# Changing a minibinder against a Legionella anti-anti-sigma factor

A phenylalanine on a loop marks the binding site of our target, a Legionella anti-anti-sigma factor. Beside it, helices present a largely hydrophobic surface with a few charged side chains.

Target sequence: MNSSSFIPAEHLLFTTVEAERKRLLDYCCSSTGKLLTIDLNKVSQCDSAGLAFLIEFKRLARIYNKQGKIKGITNAIFALAEFCGVDQILVEEHQE

Starting binder, 63 residues with three helices: MSEELTEEEEKELVERVKRLYKERYGEEPDTEFVKWVVRIFADVKGKDQLRKFLPKFVVYYPQ

Predicted starting complex, target first:
């Protein structure tokens, strides 16, 4: 079990994200390291529900007192994040 | 005090998202899942901004 990256399904959409949420919670809860990582390399489609999923990842990492890092943000996903005004949240490493 | 969505405001936004989903996909979405999406964005953007952008970006596909 491990400190490896969470790898979501190919589609992070309103139609698919609900099933992915359970896997994400399990990953964030059971990981033993202080760094949680999502790797978006396989993600080919993302809508605003997909963005909500990524935002929740950041929040879950914080709840479990861990750092949440998102890797593999494609130009398409970043453009959607900019359109929705949440791009900084997805790339930001926090100091409070 | 109350930067959070009221129960009535959340219900309005949820119904709006459900209508957009049905228009786009031809089926009803899960209500609790839509509530979750609305709450996530409300926490980040605030309810006034969410009302402005929700109809445009909830069902958006990047290339």
């Amino acid at each position: 079990m491990n400190s490896s990256s969470f790898i979501p399904a190919e589609h992070l959409l309103f139609t698919t994200v609900e099933a992915e949420r359970k896997r994400l919670l399990d990953y964030c809860c059971s990981s033993t390291g202080k760094l949680l990582t999502i790797d978006l390399n396989k993600v080919s489609q993302c809508d605003s529900a997909g963005l909500a999923f990524l935002i929740e990842f950041k929040r879950l990492a914080r709840i479990y007192n861990k750092q949440g890092k998102i890797k593999g943000i494609t130009n398409a996903i970043f453009a959607l994040a900019e359109f929705c005004g949440v791009d900084q949240i997805l790339v930001e490493e926090h100091q409070e | 005090m109350s930067e959070e969505l009221t129960e009535e405001e959340e219900k309005e936004l949820v119904e709006r998202v459900k209508r957009l989903y049905k228009e786009r996909y031809g089926e009803e979405p899960d209500t609790e899942f839509v509530k979750w999406v609305v709450r996530i964005f409300a926490d980040v953007k605030g309810k006034d901004q969410l009302r402005k952008f929700l109809p445009k970006f909830v069902v958006y596909y990047p290339q």

All structures and binding outcomes here come from computational prediction, not measurement. Each mutant is made from and compared with the incumbent, the best design so far. Residues belong to the binder unless marked as the target's.

## F57L

Q: Does F57L improve, impair or maintain binding?

A: It likely maintains it, so the incumbent stays. In helix 3, leucine keeps phenylalanine's packing and backbone hydrogen bond with target S48, suggesting that the ring is dispensable.

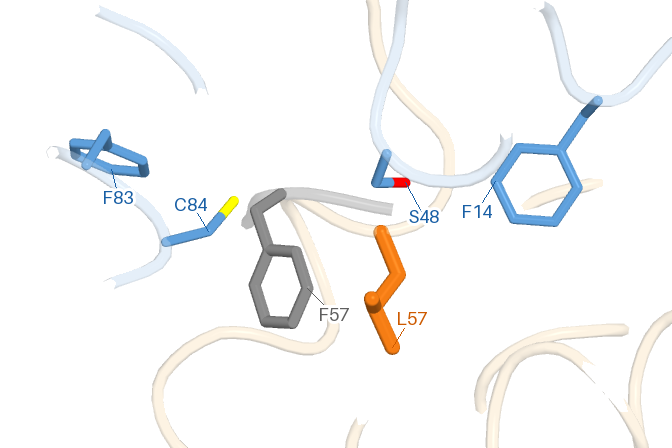
F57L near target F14, S48, F83 and C84, with the old side chain gray, the new one orange and target residues blue. Throughout, dashed lines are the polar contacts of just the one model drawn; some don't hold up in repeat predictions, and the text doesn't count them.

## W36F/V44A/K45I

Q: Does W36F/V44A/K45I outperform the incumbent?

A: Yes, it is predicted to, and it becomes the incumbent. In helix 2, F36 still lies against target R21, A52 and E56, though tryptophan's hydrogen bond to that glutamate goes. A44 only grazes target I55 and I89, where valine packed, and position 45 shifts from target V86 to G85. No single change can take the credit.

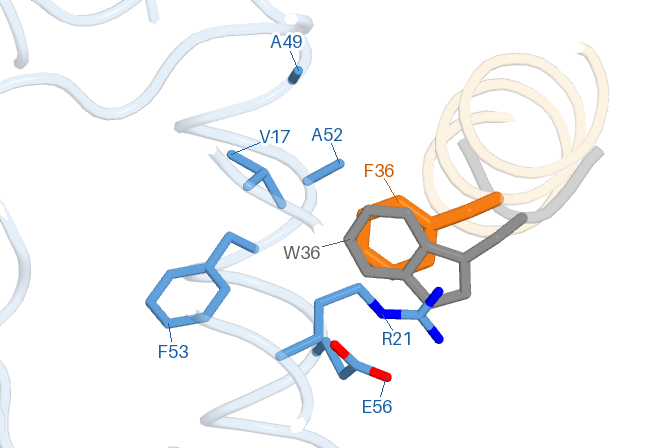
W36F among target V17, R21, A52, F53 and E56.

## F33T

Q: How does F33T stack up against the incumbent?

A: Ahead in predicted binding, so it is carried forward. The helix 2 phenylalanine lay against target V17 and E18, whereas threonine meets target F14. A small, partly polar residue may fit better between that ring and the glutamate.

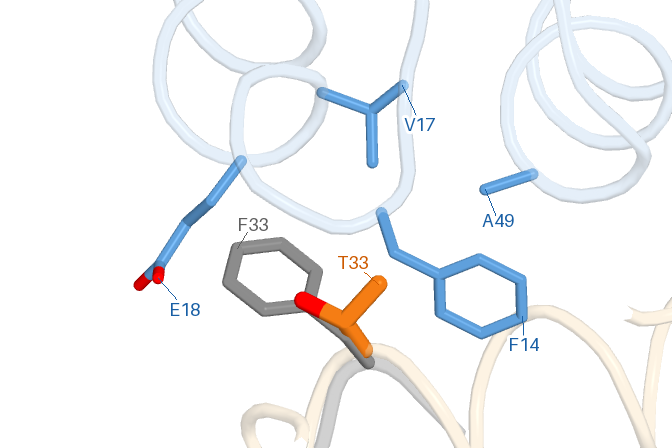
F33T beside target F14, V17, E18 and A49.

## F36V/Y61F

Q: What would you expect from F36V/Y61F?

A: Expect weaker binding, and the incumbent stays. V36 keeps target R21 but loses A52, F53 and E56. In the terminal loop, F61 leaves target L13 for A76 and L80 and forms a backbone hydrogen bond with target C46. The lost packing at 36 plausibly outweighs these gains.

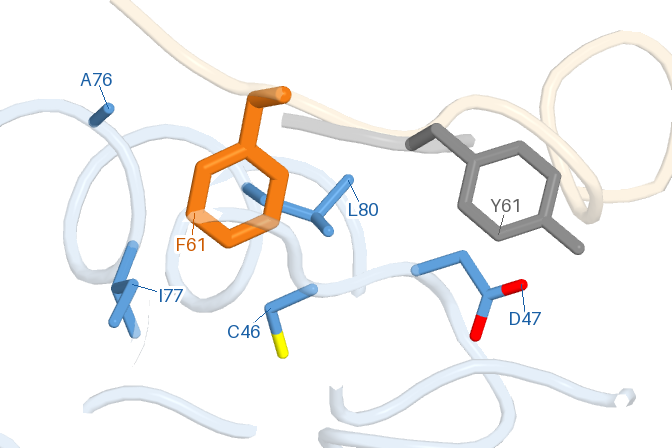
Y61F near target C46, A76 and L80, with the old binder laid onto the new pose.

## F36L/F41Y

Q: What does F36L/F41Y do to predicted binding?

A: Decline. Neither change is kept. L36 holds only target R21. Further along helix 2, Y41 hydrogen-bonds to the backbone of target S48 but loses phenylalanine's contacts with target L51, C84 and V86. A hydroxyl may suit this greasy patch poorly, though either change could be responsible.

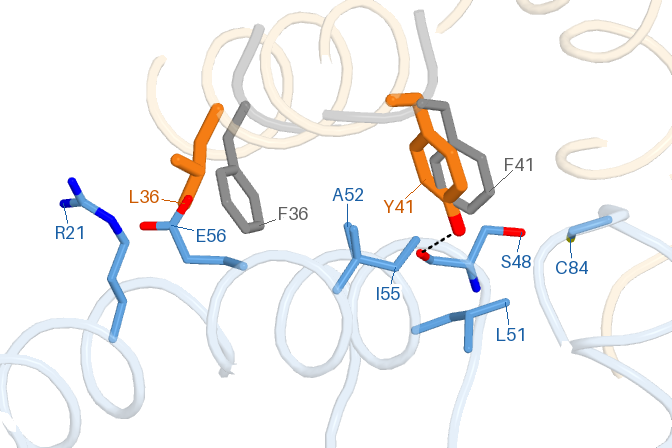
F41Y and F36L with target R21, S48, L51, A52 and C84.

## A44L/I45E/K56H

Q: Does A44L/I45E/K56H improve, impair or maintain binding?

A: It likely impairs it, and is dropped. L44 trades target I55 for V86, E45 loses isoleucine's light touch around target G85, and H56 in helix 3 lets go of target F83. The backbone bond from F57 to target S48 also disappears, suggesting that helix 3 sits less securely.

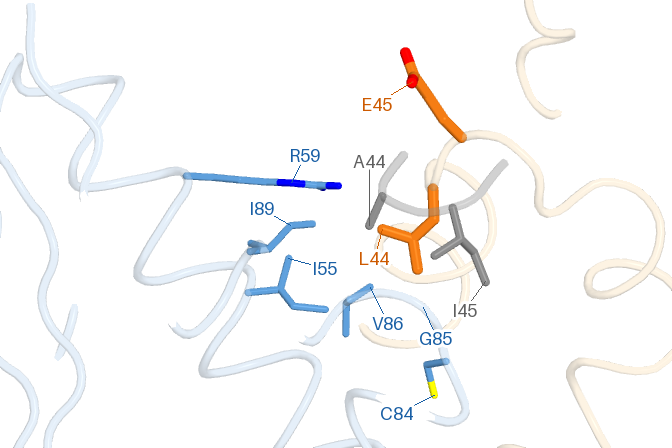
A44L and I45E near target I55, G85, V86 and I89.

## T33F/I45K/F57L

Q: Does T33F/I45K/F57L outperform the incumbent?

A: No, its predicted binding is far weaker, and it is discarded. F33 adds target V17 and E18, K45 hydrogen-bonds to the backbone of target G85, and L57 keeps its backbone bond but loses packing against target S48 and C84. Undoing the favorable F33T probably contributes, but the contacts hardly explain so large a fall.

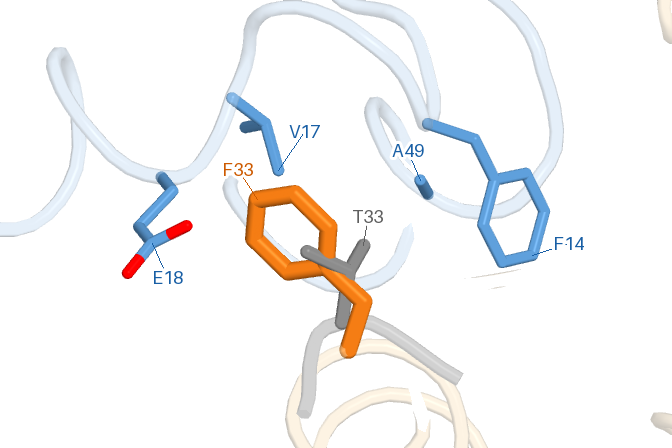
T33F beside target F14, V17, E18 and A49.

## F57Q/V58E

Q: How does F57Q/V58E stack up against the incumbent?

A: Behind in modelled binding, so the incumbent stands. Q57 gives up the bond to target S48 and the packing there and at target C84. E58 finds no steady partner, where valine brushed target S48. Polar side chains here may unseat helix 3.

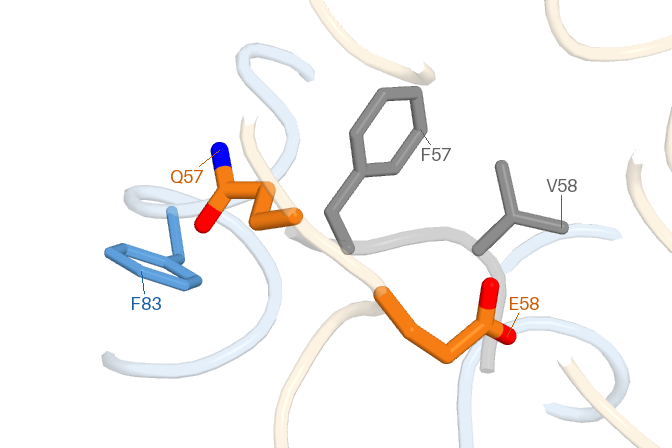
F57Q and V58E near target F83, with the old binder laid onto the new pose.

## A44I/Y61N

Q: What would you expect from A44I/Y61N?

A: Expect roughly unchanged binding, with neither change kept. I44 reaches target I89 as well as I55, while N61 loses tyrosine's contact with target L13. The effects may cancel, or both may be small.

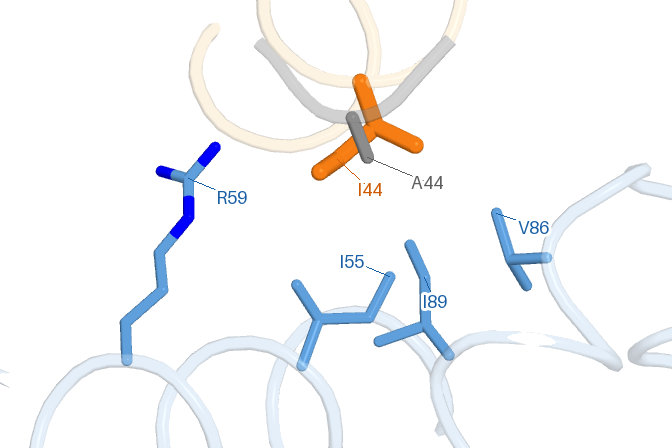
A44I near target I55, R59, V86 and I89.

## F36Q/F41L/K56M

Q: In brief, what does F36Q/F41L/K56M do to predicted binding?

A: A steep decline, so the incumbent stays. Q36 retains only target R21, and L41 merely skims the hydrophobic patch that phenylalanine covered. M56 touches target F83 as lysine did, so losing the helix 2 rings is the likelier cause.

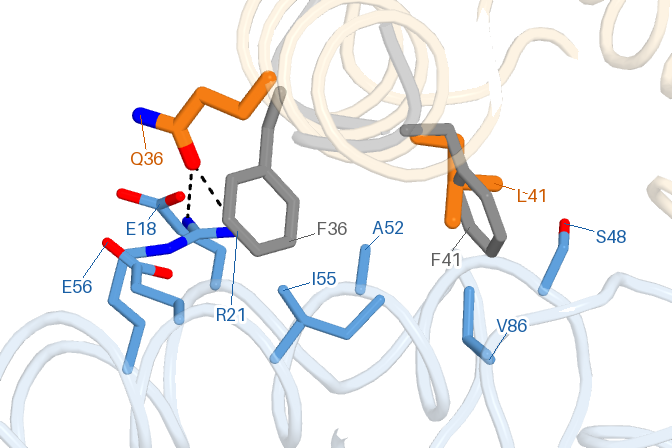
F41L and F36Q with target R21, S48, A52, I55 and V86.

## F36L

Q: Does F36L alone improve, impair or maintain binding?

A: It likely impairs it, and is not kept. Leucine holds target R21 but loses A52, F53 and E56. Hydrophobicity alone seems insufficient: a broad, flat ring can span these two target helices as leucine, valine and glutamine do not.

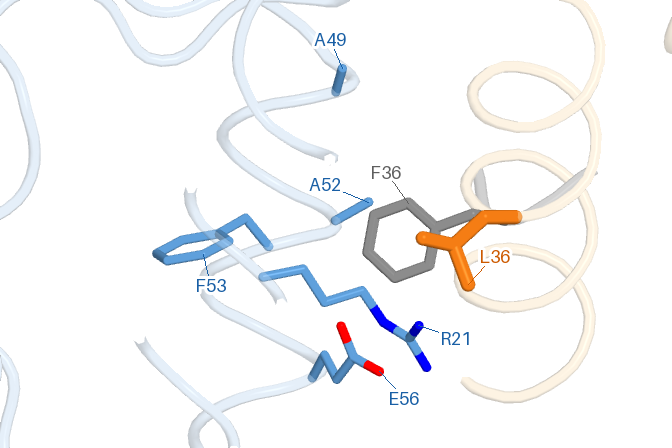
F36L among target R21, A52, F53 and E56.

## F57L/Y61F

Q: Does F57L/Y61F outperform the incumbent?

A: Yes, by prediction, and both changes are carried forward. L57 sheds packing but keeps its backbone bond to target S48. Lacking tyrosine's hydroxyl, F61 moves from target L13 onto the nonpolar A79, L80 and F83. Target F83 also gains packing from V59 and a hydrogen bond from K56 to its backbone. This rearrangement plausibly explains the gain, although Y61F is not isolated.

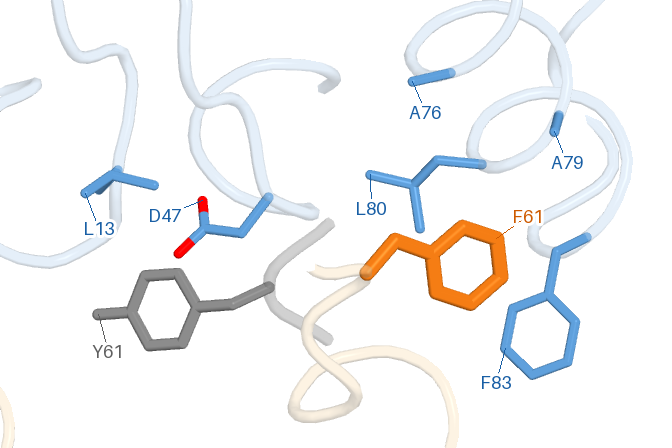
Y61F with target L13, A79, L80 and F83.

## R16I

Q: How does R16I stack up against the incumbent?

A: Roughly level in predicted binding, so R16 stays. Neither side chain at this helix 1 position has steady contact with the target.

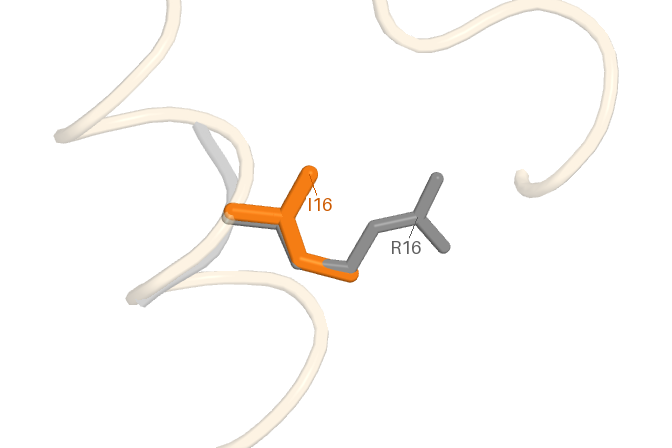
R16I, with no target residue close enough to draw.

## R24F/V34A

Q: What would you expect from R24F/V34A?

A: Expect weaker binding, and no new incumbent. Position 24 in helix 1 has no steady target contact either way. In helix 2, alanine only brushes target F14, where valine packed, and K56's bond and V59's contact with target F83 vanish. V34A is the more direct suspect, but is not isolated.

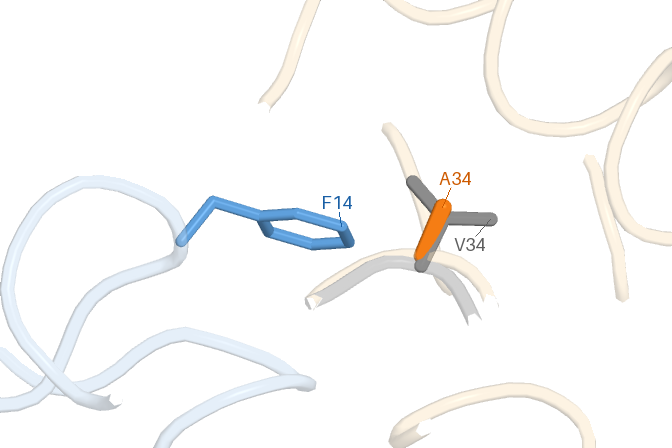
V34A beside target F14.

## E7P

Q: What effect does E7P have on predicted binding?

A: Negligible. E7 stays. Neither residue engages the target, and although proline often breaks helices, it may be tolerated this near the start of helix 1.

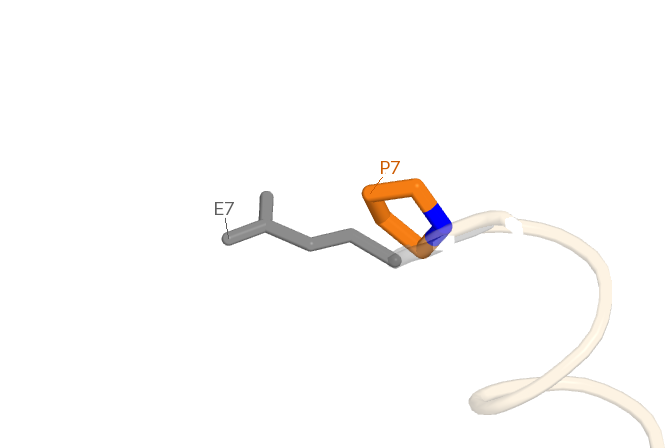
E7P, with no target residue close enough to draw.

## V37L/A44T/K56Y

Q: Does V37L/A44T/K56Y improve, impair or maintain binding?

A: It likely impairs it severely, and is dropped. L37 in helix 2 trades target F14 for S48, while T44 remains as marginal as alanine. Y56 touches target F83 but loses lysine's hydrogen bond to its backbone. Disturbances at both 37 and 56 may add up.

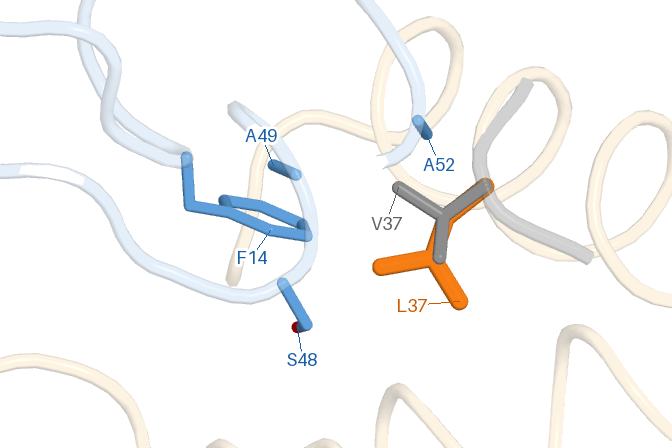
V37L among target F14, S48, A49 and A52.

## L20E

Q: Does L20E outperform the incumbent?

A: No, it is predicted to bind more weakly, so L20 stays. Neither residue has steady target contact, and V59's loss of target F83 explains little. A charge in helix 1 might disturb the binder's own packing.

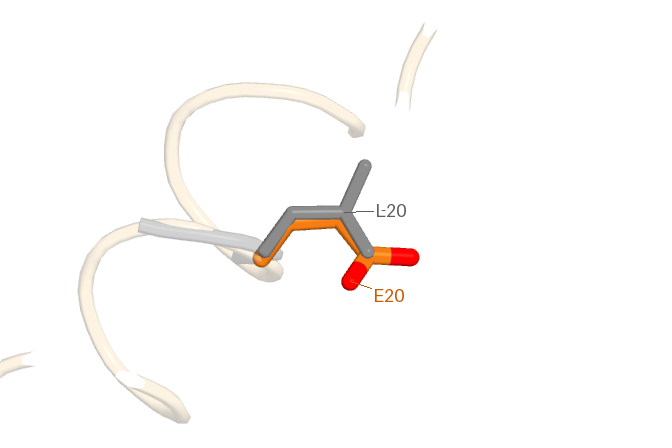
L20E, with no target residue close enough to draw.

## V37L

Q: How does V37L alone stack up against the incumbent?

A: Behind in computed binding, so V37 stays. Leucine keeps valine's contacts with target F14 and A49 and adds S48, but F41 loses target S48 and L51, and I40 loses target R59. The extra bulk seems to lift its neighbors away.

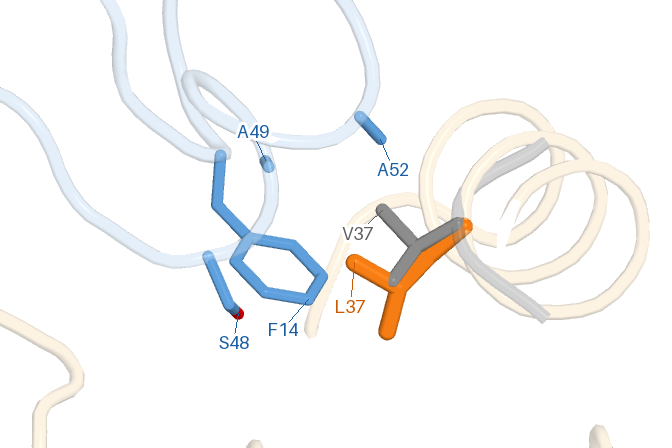
V37L beside target F14, S48, A49 and A52.

## E32D/I40T

Q: What would you expect from E32D/I40T?

A: Expect roughly unchanged binding, leaving the incumbent in place. In helix 2, neither acid at 32 engages the target. T40 keeps target A52 and I55 but loses E56 and R59, and D43's salt bridge to target R59 goes too. This charged edge appears to contribute little.

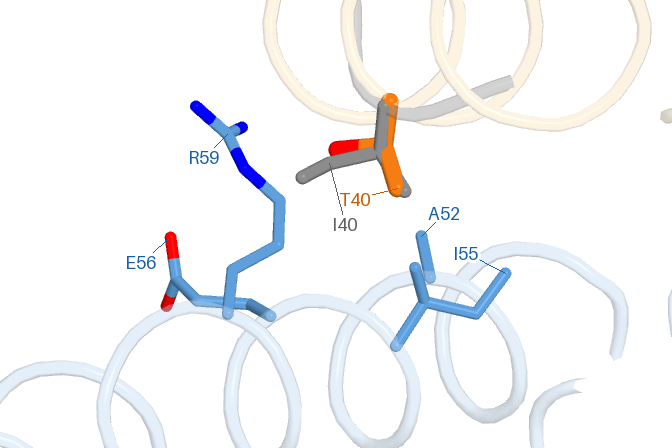
I40T near target A52, I55, E56 and R59.

## F33T/W36F/V44A/K45I/F57L/Y61F

These changes make up the best design overall, which is predicted to bind far better than the start, with a confidently modelled interface.

Final sequence: MSEELTEEEEKELVERVKRLYKERYGEEPDTETVKFVVRIFADAIGKDQLRKFLPKLVVYFPQ

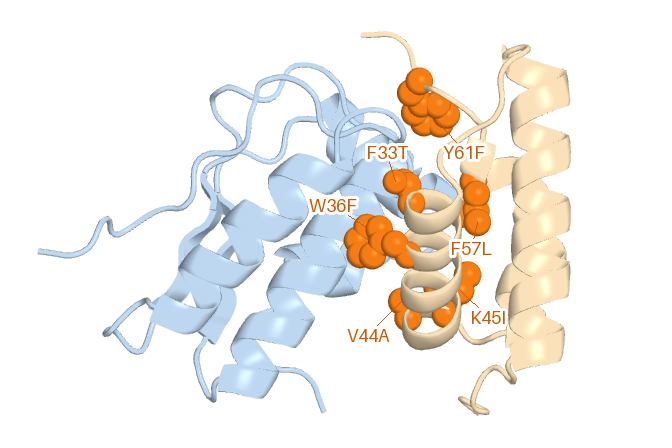
The final complex, with the target pale blue, the binder pale orange and side chains that differ from the start as orange spheres.

## What this target wants

The predictions favor a hydrophobic helix 2 with closely fitted side chains. F36 spans target R21, A52, F53 and E56, while F41 covers the patch around target L51, C84 and V86. Compact T33, V34 and V37 gather around target F14.

Toward the binder's end, they favor a lysine at 56 that bonds to the backbone of target F83, and leucine or phenylalanine at 57 with its backbone bond to target S48. Paired with L57, F61 suits target A79, L80 and F83.

Positions 7, 16, 32 and 40 appear tolerant of the changes tried. The predictions argue against nonaromatic residues at 36, extra bulk at 33 or 37 and glutamate at 20. Less directly, since these came only in combinations, they also discourage replacing F41 or K56, trimming V34, and making 57 and 58 polar.